Biochemist: How does an antibody grip a helical surface crowded with charged and polar side chains, which water already solvates well? Our target is the small, acid-soluble spore protein Tlp from Paenibacillaceae, possibly just one domain of it.

Target sequence: MAKPDDRSDNVAKLKQMIANTQQNISQTKDYLKAHEDEISNKERSDLQNKNARRENSIDSFSSEIEDELQ

Starting antibody Fv: VH: QVQLVQSGAEVKKPGASVKVSCKASGYTLTAYIIHWVRQAPGQGLEWMGRINPNDGRTKYAPRLQDRVTMTRDTSTSTVYMELSSLRSEDTAVYYCARQRYNDGFDYWGQGTTVTVSS VL: DVVMTQSPLSLPVTLGQPASISCKSSQSIDPNDLLTSLHWFQQRPGQSPRRLIYKISNRASGVPDRFSGSGSGTDFTLKISRVEAEDVGVYYCMQKYLTRATFGQGTRLEIK

Co-folded model of the target and the binder:
């Protein structure tokens, strides 16, 4: 079943994916701040790297939104 | 310590191309977006575009998109900006800058002077 | 495309006095909107730019508390409560929307 406005739906989905990813970034930042005295250097590095990959995902989703709006 | 170290100054003739490098150290290149910004003598900052070094995807300023190419080499932790069909108005200092989340550009390269003269 | 307009473009200030720089965006910036953000950069003579204020009002590490940012919608302001000699330089606002960035024209701050 074809949707009448797939571009509009795609942008909304991408915005939701950005919002979800940003929420995950924020939760990880809050965890790191709350446990900074308890976390090993390895765990801090692993969580920071995970947030860096989430930022790359947000950039990719943003790029896709721009493509859809063309 | 995070650093972005750029290649040295270049002097070019109109119609030539220039390729500026930006080597990242102190962090993993593929983890952060790199933007390119230039500044003509006595003028303001002009955004040229950006590359996601993780997948190589680029977005360019519309005024430059026909002449600019950005690439990366993850094995040397380096990004490149190439500008072709150079004109005298391309005379500028060219900067690379690292994007930090939604927090703007937290580290900048030292700049690379490109002079285009006949 | 977004247009960022700064005023004044030239700002002579007496040492110890306050300074205020305006930045207006052609596109509204909502701090709760995850797709757009507003930042300020300082460029001292002969140096690379450095991040001064991010996300409207957050000072970057190492930036003195005499610098503050504020604003909403399309109107944003950078304030220096007491200008010091080391503050000489050019100040840029920048809006980032999705993957793209746009700078204002810059405001040159000079000591009278």
């Amino acid at each position: 079943m074809a949707k009448p406005d797939d571009r509009s739906d795609n942008v909304a989905k991408l915005k939701q994916m950005i919002a979800n990813t940003q929420q995950n970034i924020s939760q990880t930042k809050d965890y790191l701040k709350a446990h900074e005295d308890e976390i090993s250097n390895k765990e801090r590095s692993d969580l920071q790297n995970k947030n860096a990959r989430r930022e790359n995902s947000i950039d990719s989703f943003s790029s896709e939104i721009e493509d859809e709006l063309q | 310590q995070v650093q972005l170290v750029q290649s040295g100054a270049e002097v070019k003739k109109p119609g030539a191309s220039v390729k500026v490098s930006c080597k990242a150290s102190g962090y993993t290149l593929t983890a952060y977006i790199i933007h390119w910004v230039r500044q003509a003598p006595g003028q303001g900052l002009e955004w040229m575009g950006r590359i996601n070094p993780n997948d190589g995807r680029t977005k360019y300023a519309p005024r430059l998109q026909d002449r600019v190419t950005m690439t990366r080499d993850t094995s040397t932790s380096t990004v490149y900006m190439e500008l072709s069909s150079l004109r005298s108005e391309d005379t500028a200092v060219y900067y690379c800058a690292r994007q930090r989340y939604n927090d703007g550009f937290d580290y900048w390269g030292q700049g690379t002077t490109v002079t285009v003269s006949s | 495309d977004v247009v960022m307009t700064q005023s004044p473009l030239s700002l002579p200030v007496t040492l110890g006095q306050p300074a205020s720089i305006s930045c207006k965006s052609s596109q509204s910036i909502d701090p709760n909107d995850l797709l757009t953000s507003l930042h300020w950069f300082q460029q001292r003579p002969g140096q690379s730019p450095r991040r001064l204020i991010y996300k409207i009002s957050n000072r970057a590490s190492g930036v003195p508390d005499r610098f503050s940012g504020s604003g909403s919608g399309t109107d944003f302001t950078l304030k220096i409560s007491r200008v010091e000699a080391e503050d000489v330089g050019v100040y840029y606002c920048m809006q980032k929307y999705l993957t793209r960035a746009t700078f204002g024209q810059g405001t040159r701050l000079e000591i009278k």

Structural biologist: Every structure and binding outcome we discuss comes from computation, with no measurement behind it. H: and L: mark the binder's heavy and light chains, and target residues have no prefix. Numbering runs sequentially along each chain.

Biochemist: The first step is H:N102L, in CDR-H3. What happens?

Structural biologist: The asparagine only grazes Q22. Predicted affinity holds about level, so the start remains the parent sequence, our best so far. Leucine also just brushes Q22, probably burying little extra surface.

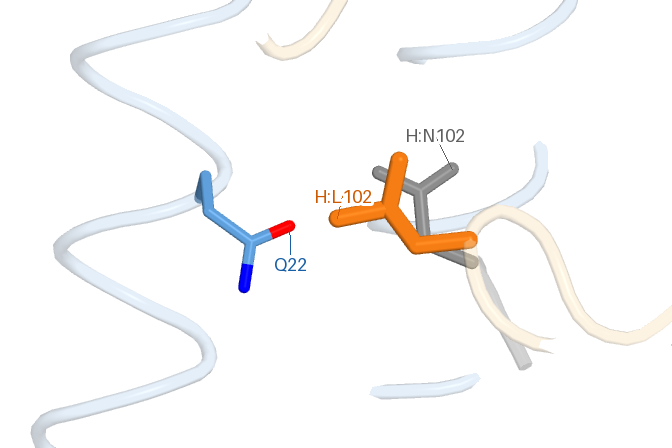
H:N102L beside Q22, with the old side chain gray, the new one orange and the target blue. Each close-up shows one of several predicted models, with close polar atoms joined by dashes; the text goes by what most predictions agree on, which may be fewer bonds.

Biochemist: And next door, H:Y101F?

Structural biologist: The tyrosine rests against N51 and E55. Removing its hydroxyl makes no real difference to the prediction. Phenylalanine keeps only the E55 contact, suggesting that the hydroxyl contributes little.

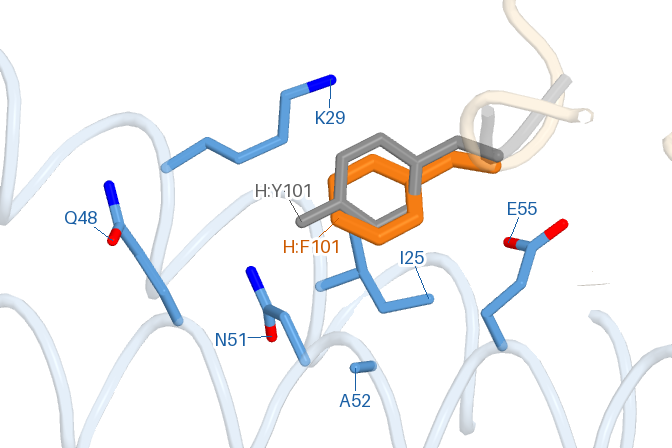
H:Y101F among target residues including N51 and E55.

Biochemist: What about H:I33Y in CDR-H1?

Structural biologist: The isoleucine lies against D59. The prediction is a draw. Tyrosine touches D59 and hydrogen-bonds to the side chain and backbone of E55, but H:T30 loses its bond to N56 and H:Y101 leaves E55. These and other shifts may cancel out.

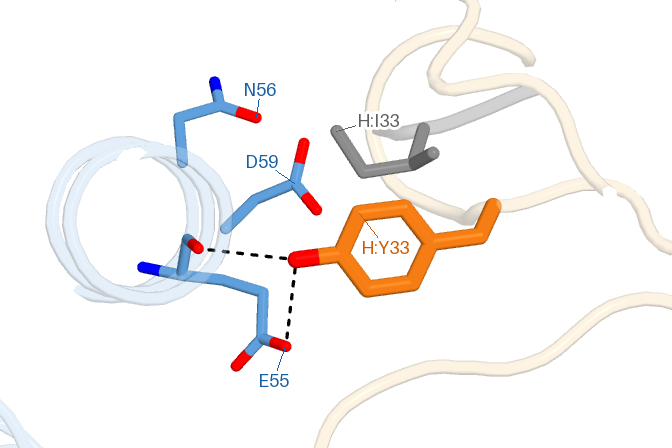
H:I33Y with E55, N56 and D59.

Biochemist: Suppose H:N102K comes together with L:L98H?

Structural biologist: H:N102 skims Q22, while L:L98, in CDR-L3, nestles against S62, I65 and E66. The pair brings a large predicted loss and is dropped. No reliable bound arrangement emerges, so there are no contacts to interpret. A polar histidine may suit I65 poorly, but either change could be responsible.

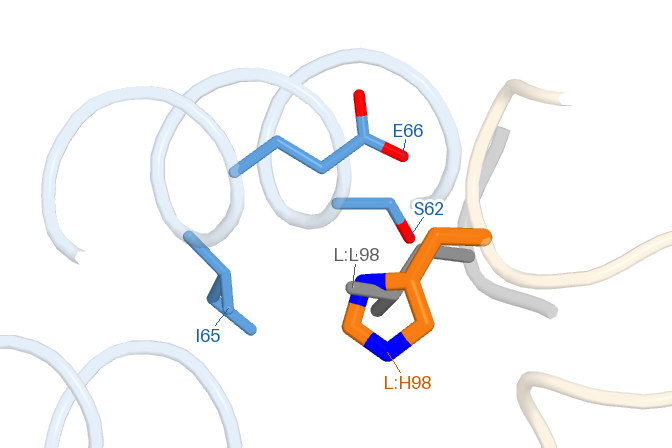
L:L98H with S62, I65 and E66.

Biochemist: H:D55R reverses a charge in CDR-H2. How does it fare?

Structural biologist: The aspartate hardly reaches S60. Predicted binding is essentially unchanged, and the start is still the parent sequence. Arginine finds no lasting partner, which may explain why charge matters little here.

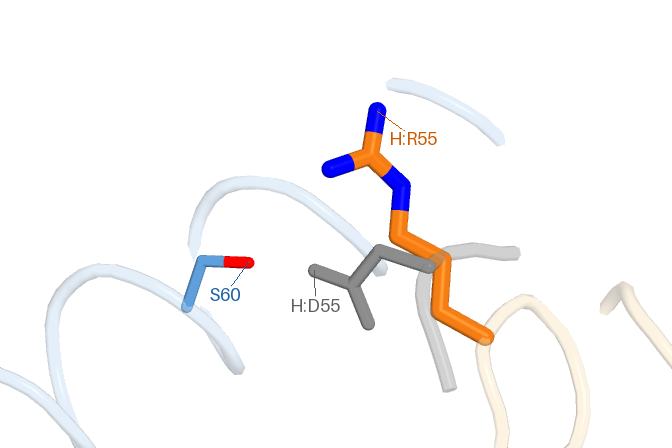
H:D55R near S60.

Biochemist: What does H:A31F do in CDR-H1?

Structural biologist: The alanine makes only glancing contact with A52 and N56. Predicted affinity rises, and this becomes the parent sequence. The ring settles against N49 and A52, probably covering surface that a methyl group cannot reach.

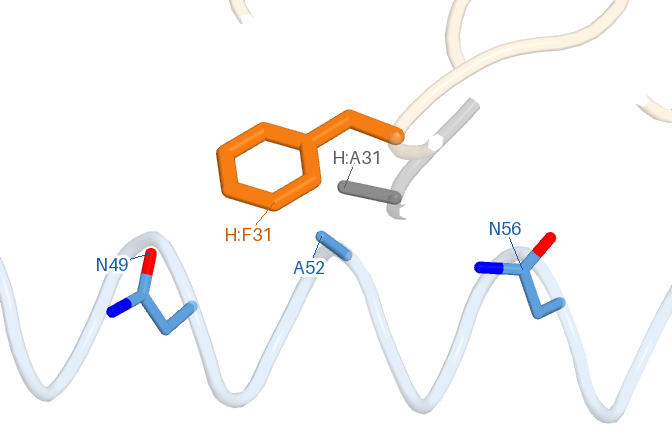
H:A31F with N49, A52 and N56.

Biochemist: Over in CDR-L1, what about L:L35D?

Structural biologist: In this parent sequence the leucine leans on K15 and I18. The variant ties in the prediction and is not kept. Aspartate forms a salt bridge with K15, apparently an even trade for nonpolar packing.

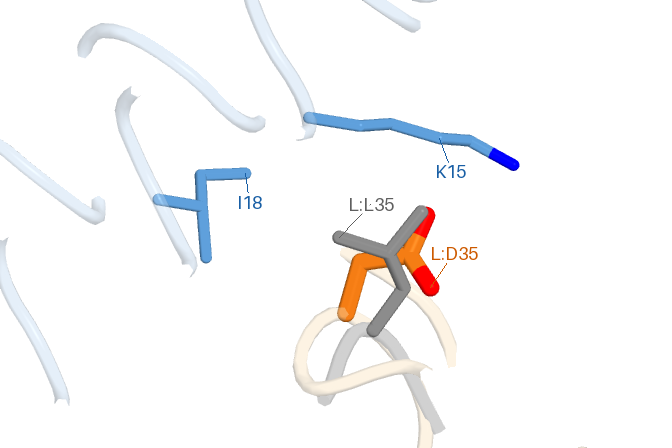
L:L35D beside K15 and I18.

Biochemist: And L:T99F in CDR-L3?

Structural biologist: The threonine touches S62 and E66, hydrogen-bonding to E66 through both backbone and side chain. This change is predicted to weaken binding, so threonine stays. Phenylalanine still touches E66 but without those bonds, and H:Q99 loses its bond to E55. The carboxylate probably needs a polar partner.

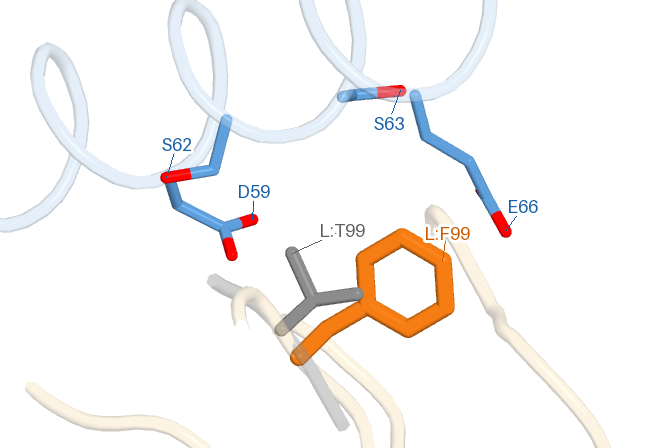
L:T99F with D59, S62, S63 and E66.

Biochemist: The next step pairs H:F31I with H:R57L. What follows?

Structural biologist: H:F31 covers N49 and A52, while H:R57, in CDR-H2, currently just brushes S60 and S63. The pair comes out behind in the prediction and is set aside. Isoleucine keeps A52 and makes a backbone hydrogen bond to N56 but gives up N49, and leucine has no stable contact. The bond from H:Q99 to E55 also goes. Losing the ring may matter, though this step cannot separate the changes.

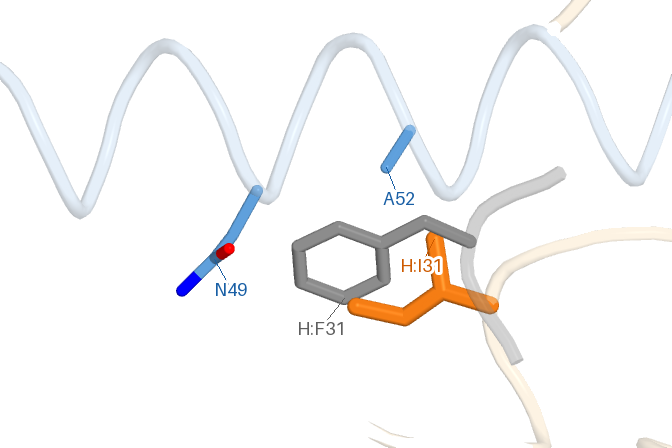
H:F31I against N49 and A52.

Biochemist: What happens with a ring in CDR-H3, H:N102Y?

Structural biologist: The asparagine still sits at the fringe of Q22. There is no clear predicted gain or loss, so it stays. Tyrosine lies against Q22 and I58, and the contacts do not explain why that earns nothing.

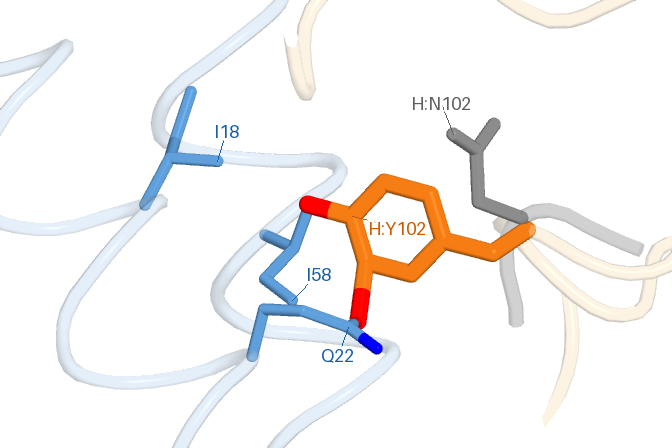
H:N102Y with I18, Q22 and I58.

Biochemist: In the same loop, how about H:Q99N with H:D103W?

Structural biologist: The glutamine hydrogen-bonds to E55, and the aspartate forms a salt bridge with K29. Together the changes are predicted to strengthen binding, and both enter the parent sequence. Asparagine has no persistent contact, but tryptophan lies against K29 and E55, and H:R100 gains a salt bridge to E55. A broad ring can cover the methylenes of charged side chains, and removing an acid near E55 may help, but neither change can take the credit alone.

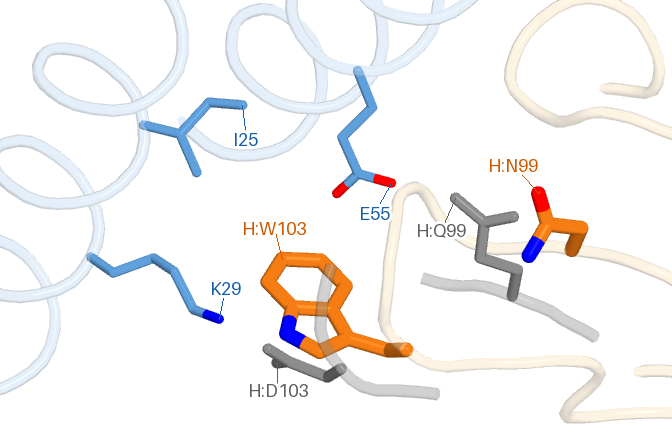
H:D103W and H:Q99N with I25, K29 and E55.

Biochemist: What of H:R57N combined with L:L34I?

Structural biologist: The arginine now hydrogen-bonds to S63 and pairs with D67, and the CDR-L1 leucine contacts I18, A19 and Q22. Predicted affinity stays about where it is, so neither change is retained. Asparagine keeps the S63 bond without the salt bridge, while isoleucine trades A19 for I58. Both positions seem tolerant, unless opposing effects cancel.

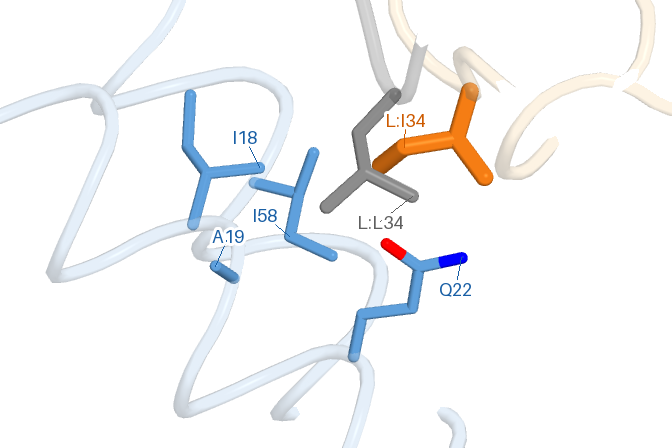
L:L34I among I18, A19, Q22 and I58.

Biochemist: And L:L34P together with L:Y97V?

Structural biologist: The leucine again meets I18, A19 and Q22, while the CDR-L3 tyrosine scarcely reaches E66. The prediction is level, leaving the parent sequence in place. Proline touches only I18, and valine remains marginal at E66. The contacts from L:L34 to A19 and Q22 may therefore be dispensable.

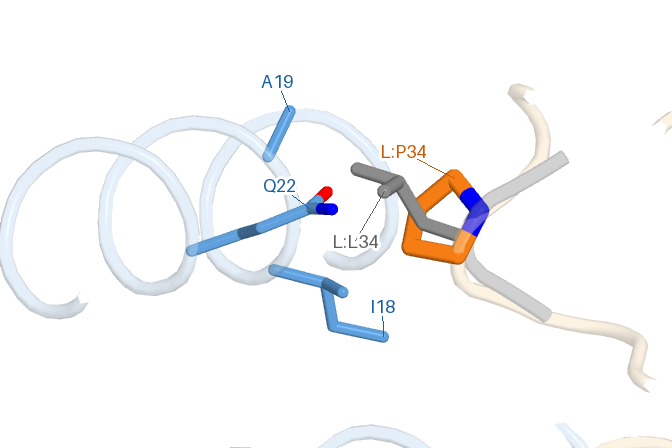
L:L34P with I18, A19 and Q22.

Biochemist: What does H:I33P do?

Structural biologist: The isoleucine still rests on D59. Here predicted affinity increases, and the change is carried forward. Proline keeps the D59 contact, while the H:F31 backbone gains a hydrogen bond to N56 and H:N52 gains one to S60, although H:R57 loses its bond to S63. Since tyrosine adds direct bonds here without a predicted gain, proline may act by shaping the loop.

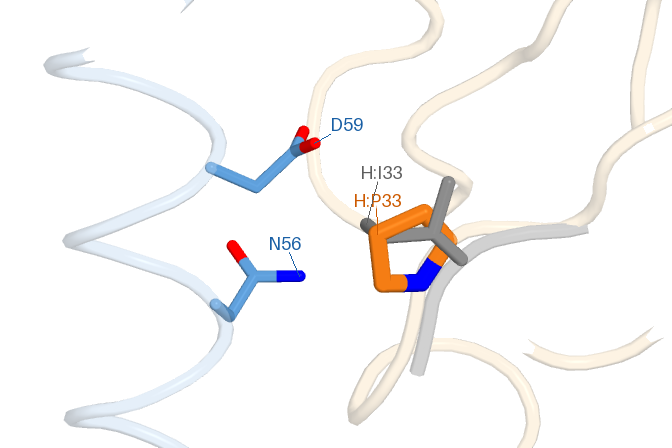
H:I33P beside N56 and D59.

Biochemist: How do H:R50Q and H:N52S fare together in CDR-H2?

Structural biologist: The arginine forms a salt bridge with D59, and the asparagine hydrogen-bonds to N56, D59 and S60. Predicted affinity falls, so both originals stay. Glutamine and serine each hydrogen-bond to D59, but the charge pairing and the links to N56 and S60 are gone. Either loss could account for the result.

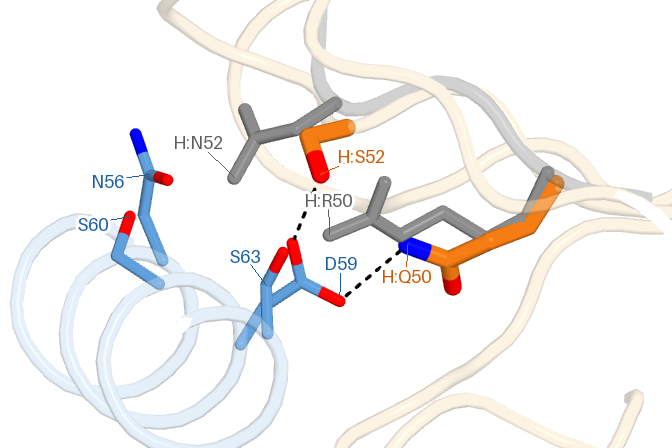
H:R50Q and H:N52S with N56, D59, S60 and S63.

Biochemist: Which design ranks highest overall?

Structural biologist: The one carrying H:A31F, H:I33P, H:Q99N and H:D103W. It comes out far ahead of the start in the prediction, with a confidently modelled interface.

Its sequence is: VH: QVQLVQSGAEVKKPGASVKVSCKASGYTLTFYPIHWVRQAPGQGLEWMGRINPNDGRTKYAPRLQDRVTMTRDTSTSTVYMELSSLRSEDTAVYYCARNRYNWGFDYWGQGTTVTVSS VL: DVVMTQSPLSLPVTLGQPASISCKSSQSIDPNDLLTSLHWFQQRPGQSPRRLIYKISNRASGVPDRFSGSGSGTDFTLKISRVEAEDVGVYYCMQKYLTRATFGQGTRLEIK

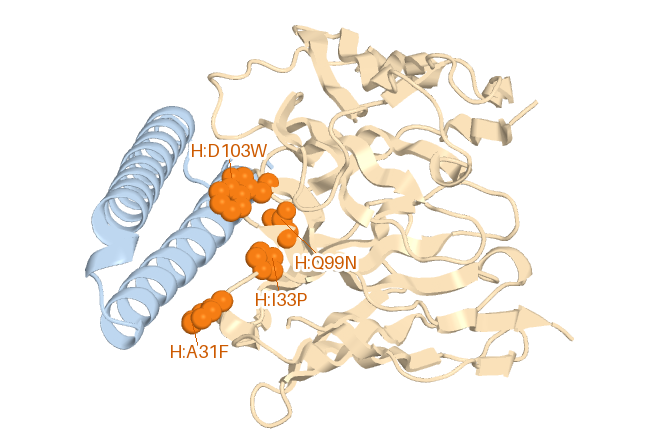
The whole final complex, with the target pale blue, the binder pale orange and side chains that differ from the start as orange spheres.

Biochemist: So what does this target want from a binder?

Structural biologist: The predictions favor polar partners for its acids. H:R50 and H:N52 meet D59, H:R100 meets E55, and H:K59, L:R100 and the small hydroxyl-bearing L:T99 gather around E66. Alongside that network, they favor an aromatic ring at H:31 over N49 and A52, proline at H:33, and tryptophan at H:103 against K29, accompanied by asparagine at H:99. L:L98 supplies nonpolar contact with I65.

They argue against a bulky ring at L:99 and against trimming H:R50 and H:N52 together. They also disfavor H:F31I with H:R57L and, most strongly, L:L98H with H:N102K. The alternatives seen at H:55, L:34 and L:35 make little difference, and an added contact or hydrogen bond does not by itself ensure a predicted gain.